Designing a minibinder against flagellar protein FlgP from Alteromonadales

Target sequence: MEPQDYPVLSAIGYAPIKAQRGATDSTKMLMAIKASKLDAYRELTEQVYGQKVDGSQTLSNFILSDERLSSSVQGVIRGARVIKSYPVGDDLYATELELDFKRVYDIYLSTARPKRVKDVHYY

Starting binder sequence: MSEEEELEEELAEMRREAEESLRAYREAKRSGGRSKSEAIKYFRDYLLYEFFADEIEEELARRR

This is the structural model for those sequences.
Amino acid sequence: MEPQDYPVLSAIGYAPIKAQRGATDSTKMLMAIKASKLDAYRELTEQVYGQKVDGSQTLSNFILSDERLSSSVQGVIRGARVIKSYPVGDDLYATELELDFKRVYDIYLSTARPKRVKDVHYY
Amino acid sequence: MSEEEELEEELAEMRREAEESLRAYREAKRSGGRSKSEAIKYFRDYLLYEFFADEIEEELARRR
């Protein structure tokens, strides 16, 4: 394992306000906030899945074959911190998320990391 | 239409999108003609739509 700092991932999601469903500006804003958050989480998940965890292999290489890994990683993503939530101009809403990738990598190490031959020999 | 009614429609949409994504994921795995990256995309969408459906459901529960 390399002794380097893990990245702090950030993602920004956007949604239009006026195009949202709702009879009032208040309801359209509610829907835009939720839509921007969904967009931000989609971006964050793409970043998380794309991180290299074993040589050239990304986390995505292990997600589909390991239900415990995928479930635990989703739990960490769901817990990402909303660091900003704000309108942009007159028709966009933005949500910014932040996630310390160390939290995800620790799950990979405890769940999916291939065992080394050396580790097997020391029983 | 009230905020609660709009949230209920959004919940239904999130559940429908989750089902469609899960179906697409299963088809991508079964057919063998789709890339691994396509199956991953549908799987991610499924999990996200379920997450947001859960959040909307919790919000509706708090309003009642």

Every structure here, and every gain or loss of stability, is a computed estimate rather than a measurement.

What happens when the starting binder, the first parent sequence, takes the changes I40->T, I56->L and A61->R? In its second helix, I40 rests against the target's Y49, S60 and L64, while I56 and A61 have no lasting contact. The mutant is predicted to destabilize the complex greatly and is dropped. L56 reaches the target's M31, but T40 keeps only Y49, and the binder's Y25 and F43 lose L64. Threonine may be too small and polar for this patch.

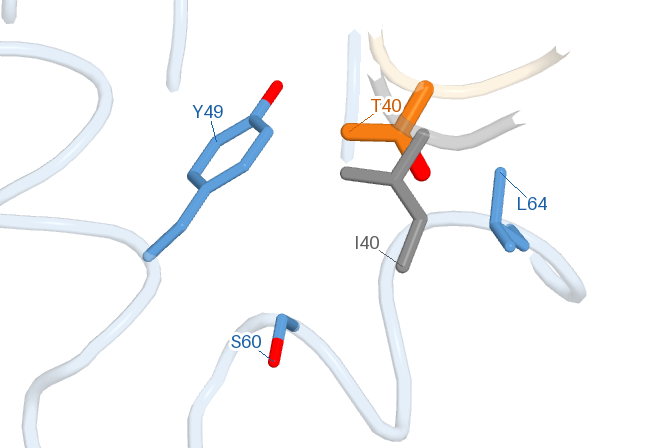
I40->T beside the target's Y49, S60 and L64, with the old side chain gray, the new one orange and target residues blue. Dashes in these pictures mark polar contacts in a single prediction; a bond that most other predictions lack is treated as absent in the text.

How do L48->M and F51->Y fare? Both original residues touch the target's Y41, with L48 also meeting R42 and F51 meeting R78. The prediction is strong destabilization. The mutant cannot be placed reliably on the target, so no contacts explain why such conservative changes cost so much.

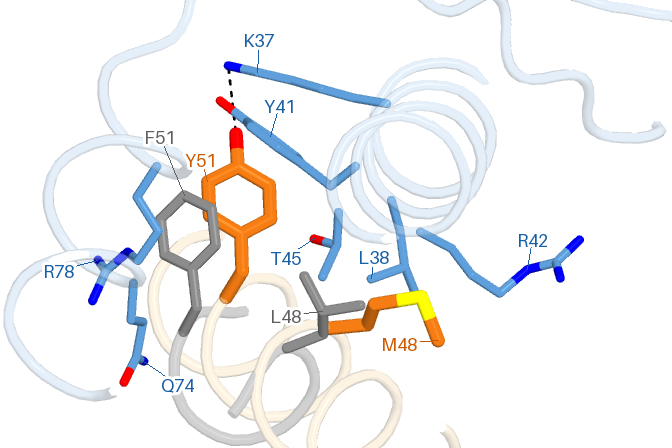
L48->M and F51->Y with the target's L38, Y41, R42 and R78.

What about A39->M, F43->H and F51->H? A39 grazes the target's L64, F43 lies against I63, L64 and S70, and F51 against Y41 and R78. Together they are predicted to destabilize the complex severely. M39 settles against L64, H43 only brushes I63 and S70, and H51 keeps both neighbors. The contacts single out no culprit, though histidine offers less nonpolar surface at 51.

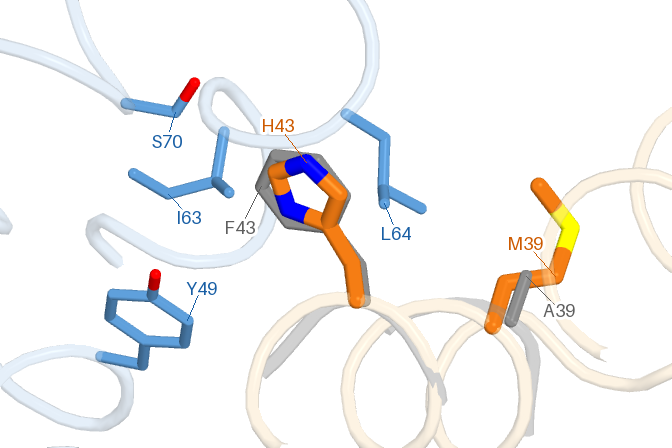
F43->H and A39->M near the target's Y49, I63, L64 and S70.

What follows from R44->M with F52->Y? R44 touches the target's T45 and E46, and F52 spans K37, L38 and Y41. A large destabilization is predicted. M44 adds the target's Y49, but Y52 retains only L38, and the binder's E59 loses its salt bridge to K34. The added hydroxyl may fit poorly here.

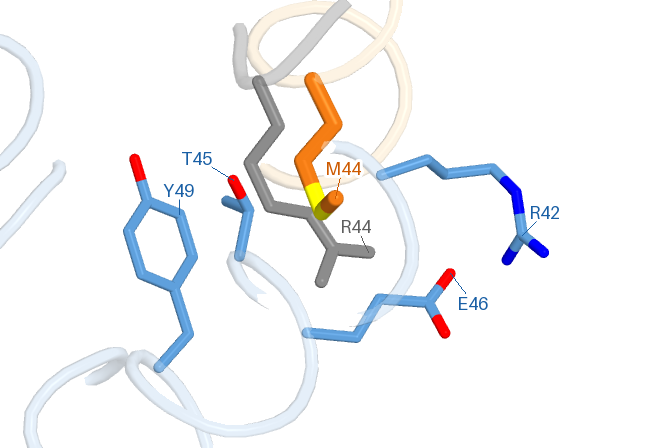
R44->M among the target's R42, T45, E46 and Y49.

And L48->A with Y49->P? L48 lies against the target's Y41 and R42, and the binder's Y49 hydrogen-bonds to R42. This mutant is predicted to destabilize the complex heavily, and its placement is uncertain. Alanine removes nonpolar bulk, and proline probably disrupts the second helix.

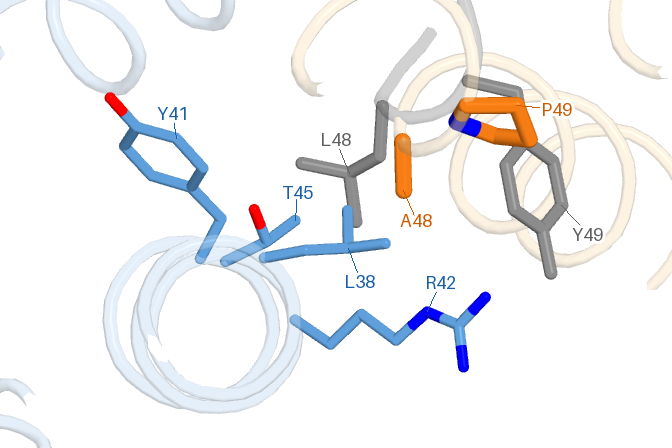
L48->A and Y49->P with the target's L38, Y41, R42 and T45.

How does the binder respond to Y25->A, R44->K and F52->K? Y25, in its first helix, touches the target's L64, R44 meets T45 and E46, and F52 covers K37, L38 and Y41. The complex is predicted to be greatly destabilized, with no dependable binding arrangement. Removing two rings and putting a positive charge near K37 are plausible causes.

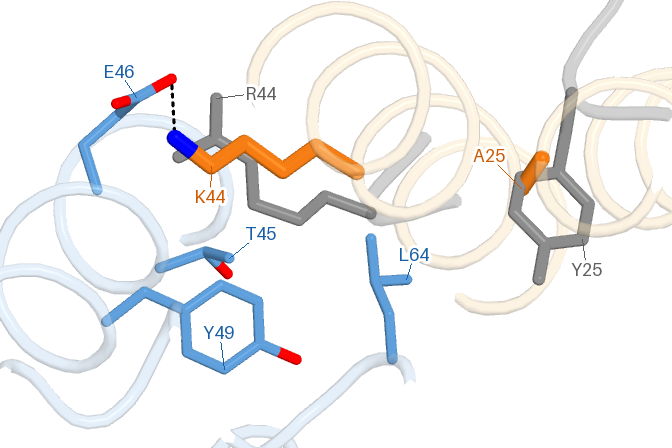
R44->K and Y25->A with the target's T45, E46, Y49 and L64.

What do A39->M and L47->F do together? A39 only skims the target's L64, and L47 touches Q74. The pair is predicted to stabilize the complex, and this mutant becomes the parent sequence. M39 leans on L64, while F47 reaches Q74, I77 and R78. Both larger side chains probably fill unused space, though their shares cannot be separated.

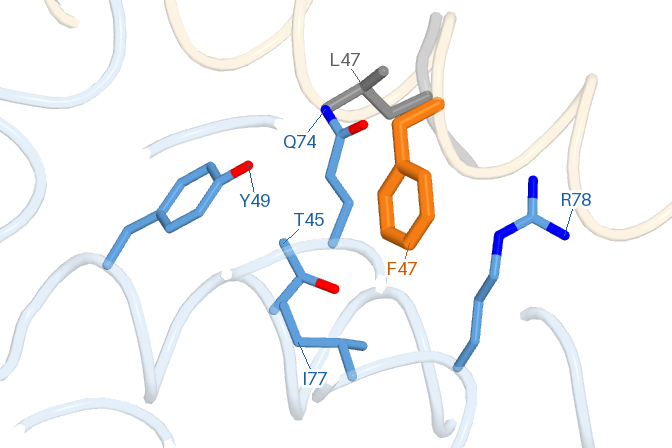
L47->F with the target's T45, Y49, Q74, I77 and R78.

What comes of adding F43->H, R44->I and E59->D? In this parent sequence, F43 touches the target's L64 and S70, and E59 pairs with K34. R44 meets T45 and pairs with E46, but sits close to the like-charged R42. Stabilization is predicted, and all three changes are carried forward. H43 hydrogen-bonds to the target's Y49 and S70, I44 lies against T45, E46 and Y49, and D59 keeps the salt bridge. New hydrogen bonds and relief from repulsion may both help. With M39 and H43 now accepted, suspicion for their earlier mutant falls on F51->H, although the surrounding residues differ.

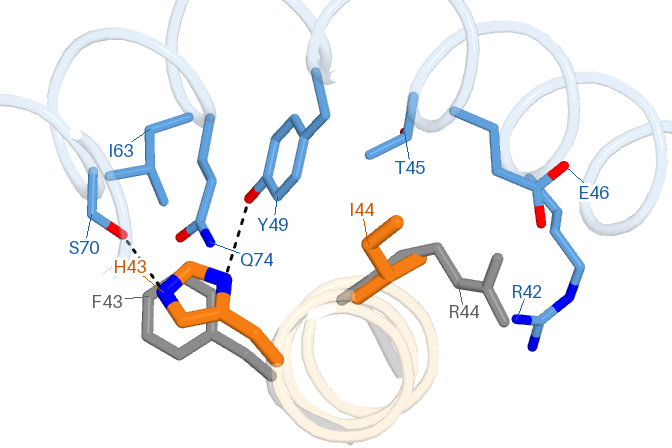
F43->H and R44->I with the target's R42, T45, E46, Y49 and S70.

Where do F51->N, F52->L and D54->E lead? Both phenylalanines touch the target's Y41, among other neighbors, and D54 pairs with R78. They are predicted to destabilize the complex sharply, so the parent sequence stays. E54 preserves the salt bridge, but N51 keeps only R78 and L52 meets K34 and L38. Losing both ring contacts with Y41 is the likely cost.

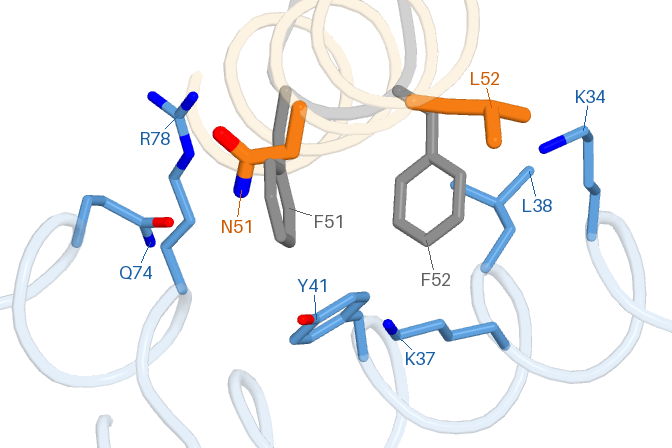
F52->L and F51->N with the target's K34, K37, L38, Y41 and R78.

What is the effect of K29->V, I40->S and F51->N? K29 grazes the target's L64, I40 touches S60 and L64, and F51 meets Y41 and R78. The mutant is predicted to be strongly destabilizing. V29 has no lasting contact, S40 keeps only L64, N51 only R78, and the binder's F47 loses T45, I77 and R78. Small polar residues seem to loosen the neighboring packing too.

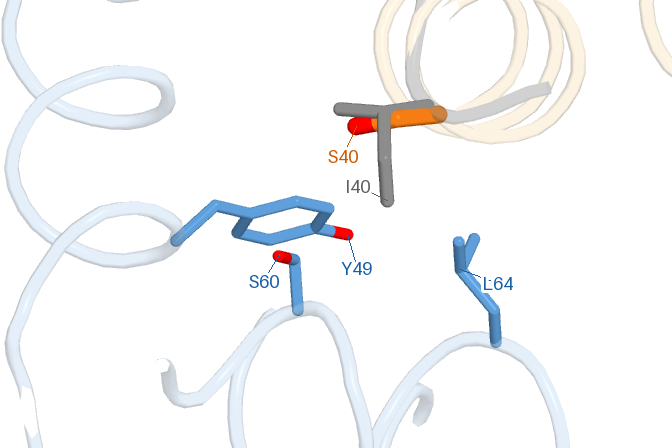
I40->S beside the target's Y49, S60 and L64.

How about F47->S, F52->V and I56->M? F47 contacts the target's T45, Q74, I77 and R78, F52 covers K37, L38 and Y41, and I56 brushes K34. Major destabilization is predicted. S47 retains only Q74 and V52 only L38. M56 presses against K34, apparently too little to replace two rings.

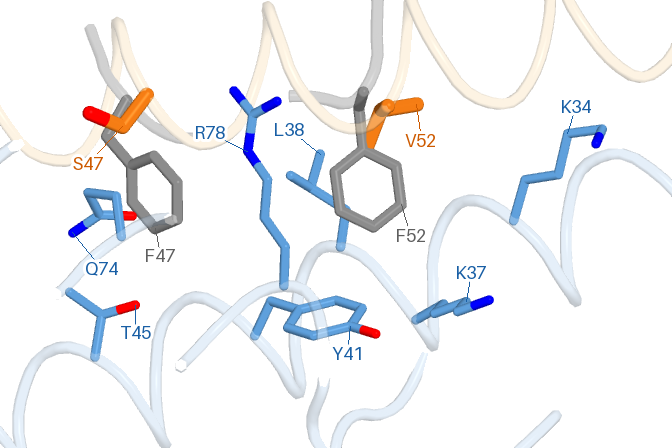
F47->S and F52->V with the target's K37, L38, Y41, T45, Q74 and R78.

What happens with I40->A, F52->V and D59->N? I40 touches the target's S60 and L64, F52 spans K37, L38 and Y41, and D59 pairs with K34. These are predicted to destabilize the complex, though more moderately. A40 only skims its patch, V52 keeps just L38, and neutral N59 loses the salt bridge. Each may contribute.

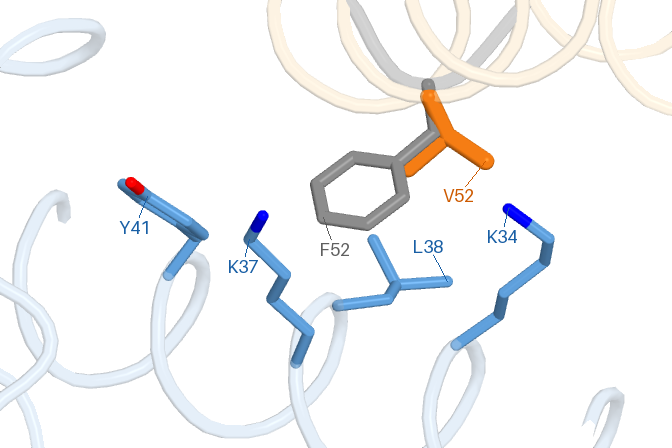
F52->V with the target's K34, K37, L38 and Y41.

What results from F47->P, F51->L and F52->L? These three rings cover a target surface that includes L38, Y41, I77 and R78. The complex is predicted to be severely destabilized. P47 keeps only Q74, L51 holds Y41 and R78, and L52 trades K37 and Y41 for K34. Proline may bend the helix, and leucine probably covers less surface.

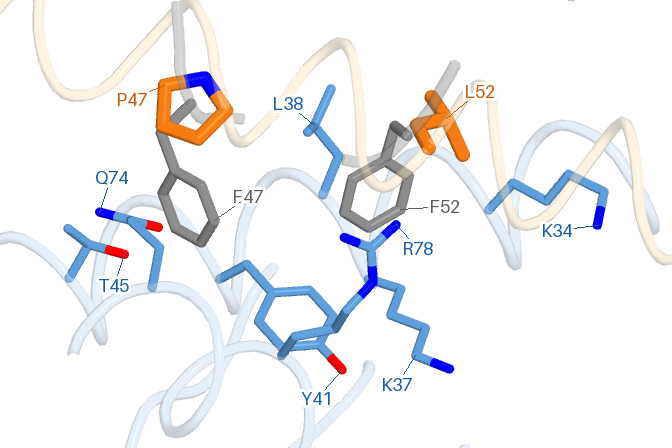
F52->L and F47->P with the target's K34, L38, Y41, Q74 and R78.

How does E3->D with F51->L compare? E3, in the first helix, touches the target's L30 and hydrogen-bonds to T27, while F51 meets Y41 and R78. The mutant is predicted to destabilize the complex. D3 keeps the hydrogen bond but packs less, and although L51 keeps both neighbors, the binder's F52 loses Y41. The ring at 51 may help position the one beside it.

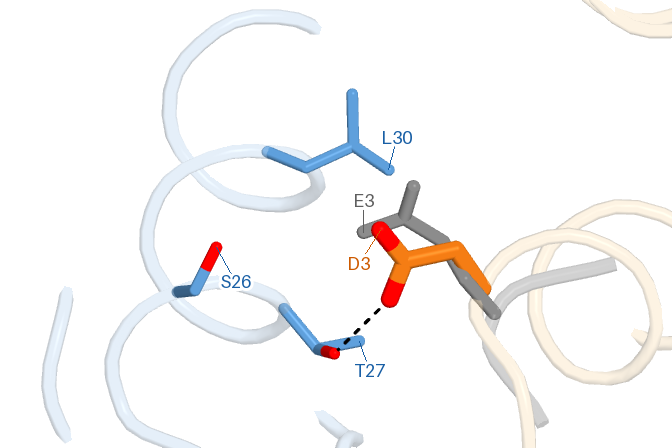
E3->D with the target's S26, T27 and L30.

And E3->R, E9->T and L48->R? E3 engages the target's T27 and L30, E9 brushes R21, and L48 lies against L38, Y41 and R42. The predicted destabilization is large. T9 still brushes R21, R3 hardly reaches its neighbors, R48 loses Y41, and the binder's L7 leaves L30 and M31. Added positive charge probably suits this arginine- and lysine-rich face poorly.

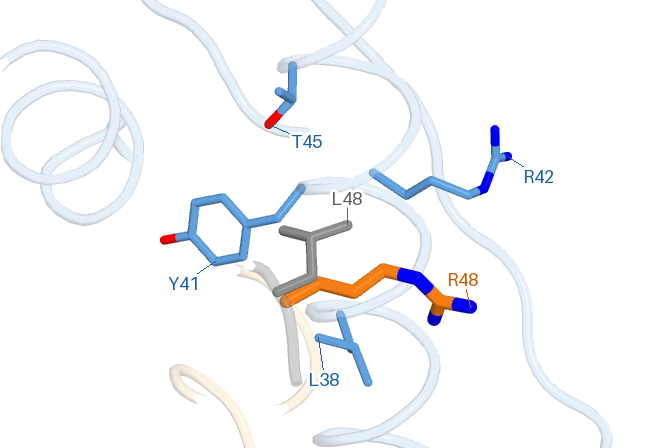
L48->R among the target's L38, Y41, R42 and T45.

What do E3->K, F47->N and F51->I bring? E3 hydrogen-bonds to the target's T27, F47 meets T45, Q74, I77 and R78, and F51 touches Y41 and R78. They are predicted to destabilize the complex greatly. K3 bonds to S26 instead, N47 keeps only Q74, and I51 retains both neighbors. Lost packing at 47 is a likely contributor.

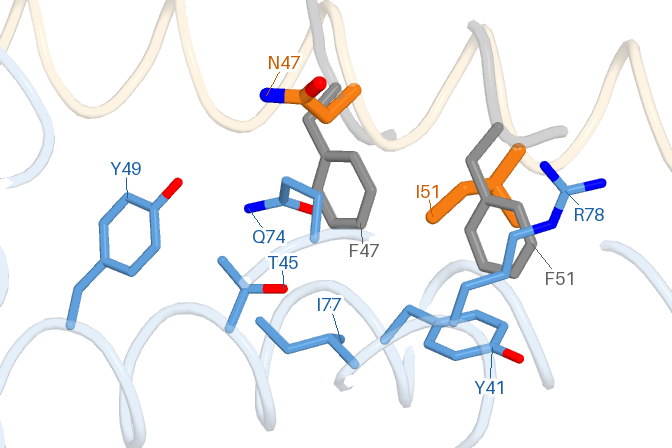
F47->N and F51->I with the target's Y41, T45, Q74, I77 and R78.

The best design carries A39->M, F43->H, R44->I, L47->F and E59->D, and is predicted to form a far more stable complex than the start.

Final binder sequence: MSEEEELEEELAEMRREAEESLRAYREAKRSGGRSKSEMIKYHIDYFLYEFFADEIEEDLARRR

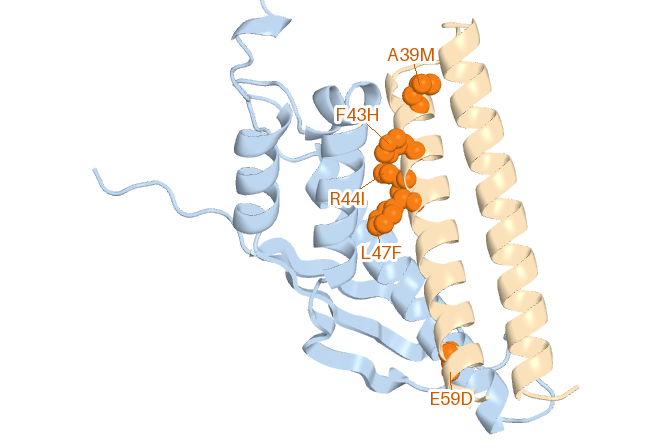
The final complex, with the target pale blue, the binder pale orange and the changed side chains as orange spheres.

What does this target want from a binder? The predictions favor a nonpolar core on the second helix: phenylalanine at 47 by the target's I77, and leucine at 48 with phenylalanines at 51 and 52 around Y41. Near the target's Y49 and L64, they favor methionine at 39, isoleucines at 40 and 44, and a hydrogen-bonding histidine at 43, supported by the binder's Y25.

Acidic side chains complete the modelled interface, with the binder's E6, D45, D54, E55 and D59 pairing with the target's R21, R42, R78, K37 and K34, respectively. The binder's E3 and L7 hold the first helix near the target's T27 and L30.

Because changes always came in groups, individual effects remain inferences. Still, the predictions favor avoiding small or polar residues at 40 and 47, positive charge at 3, 48 and 52, and proline in the second helix. Every mutant that replaces L48, F51 or F52, even conservatively, is predicted to destabilize the complex.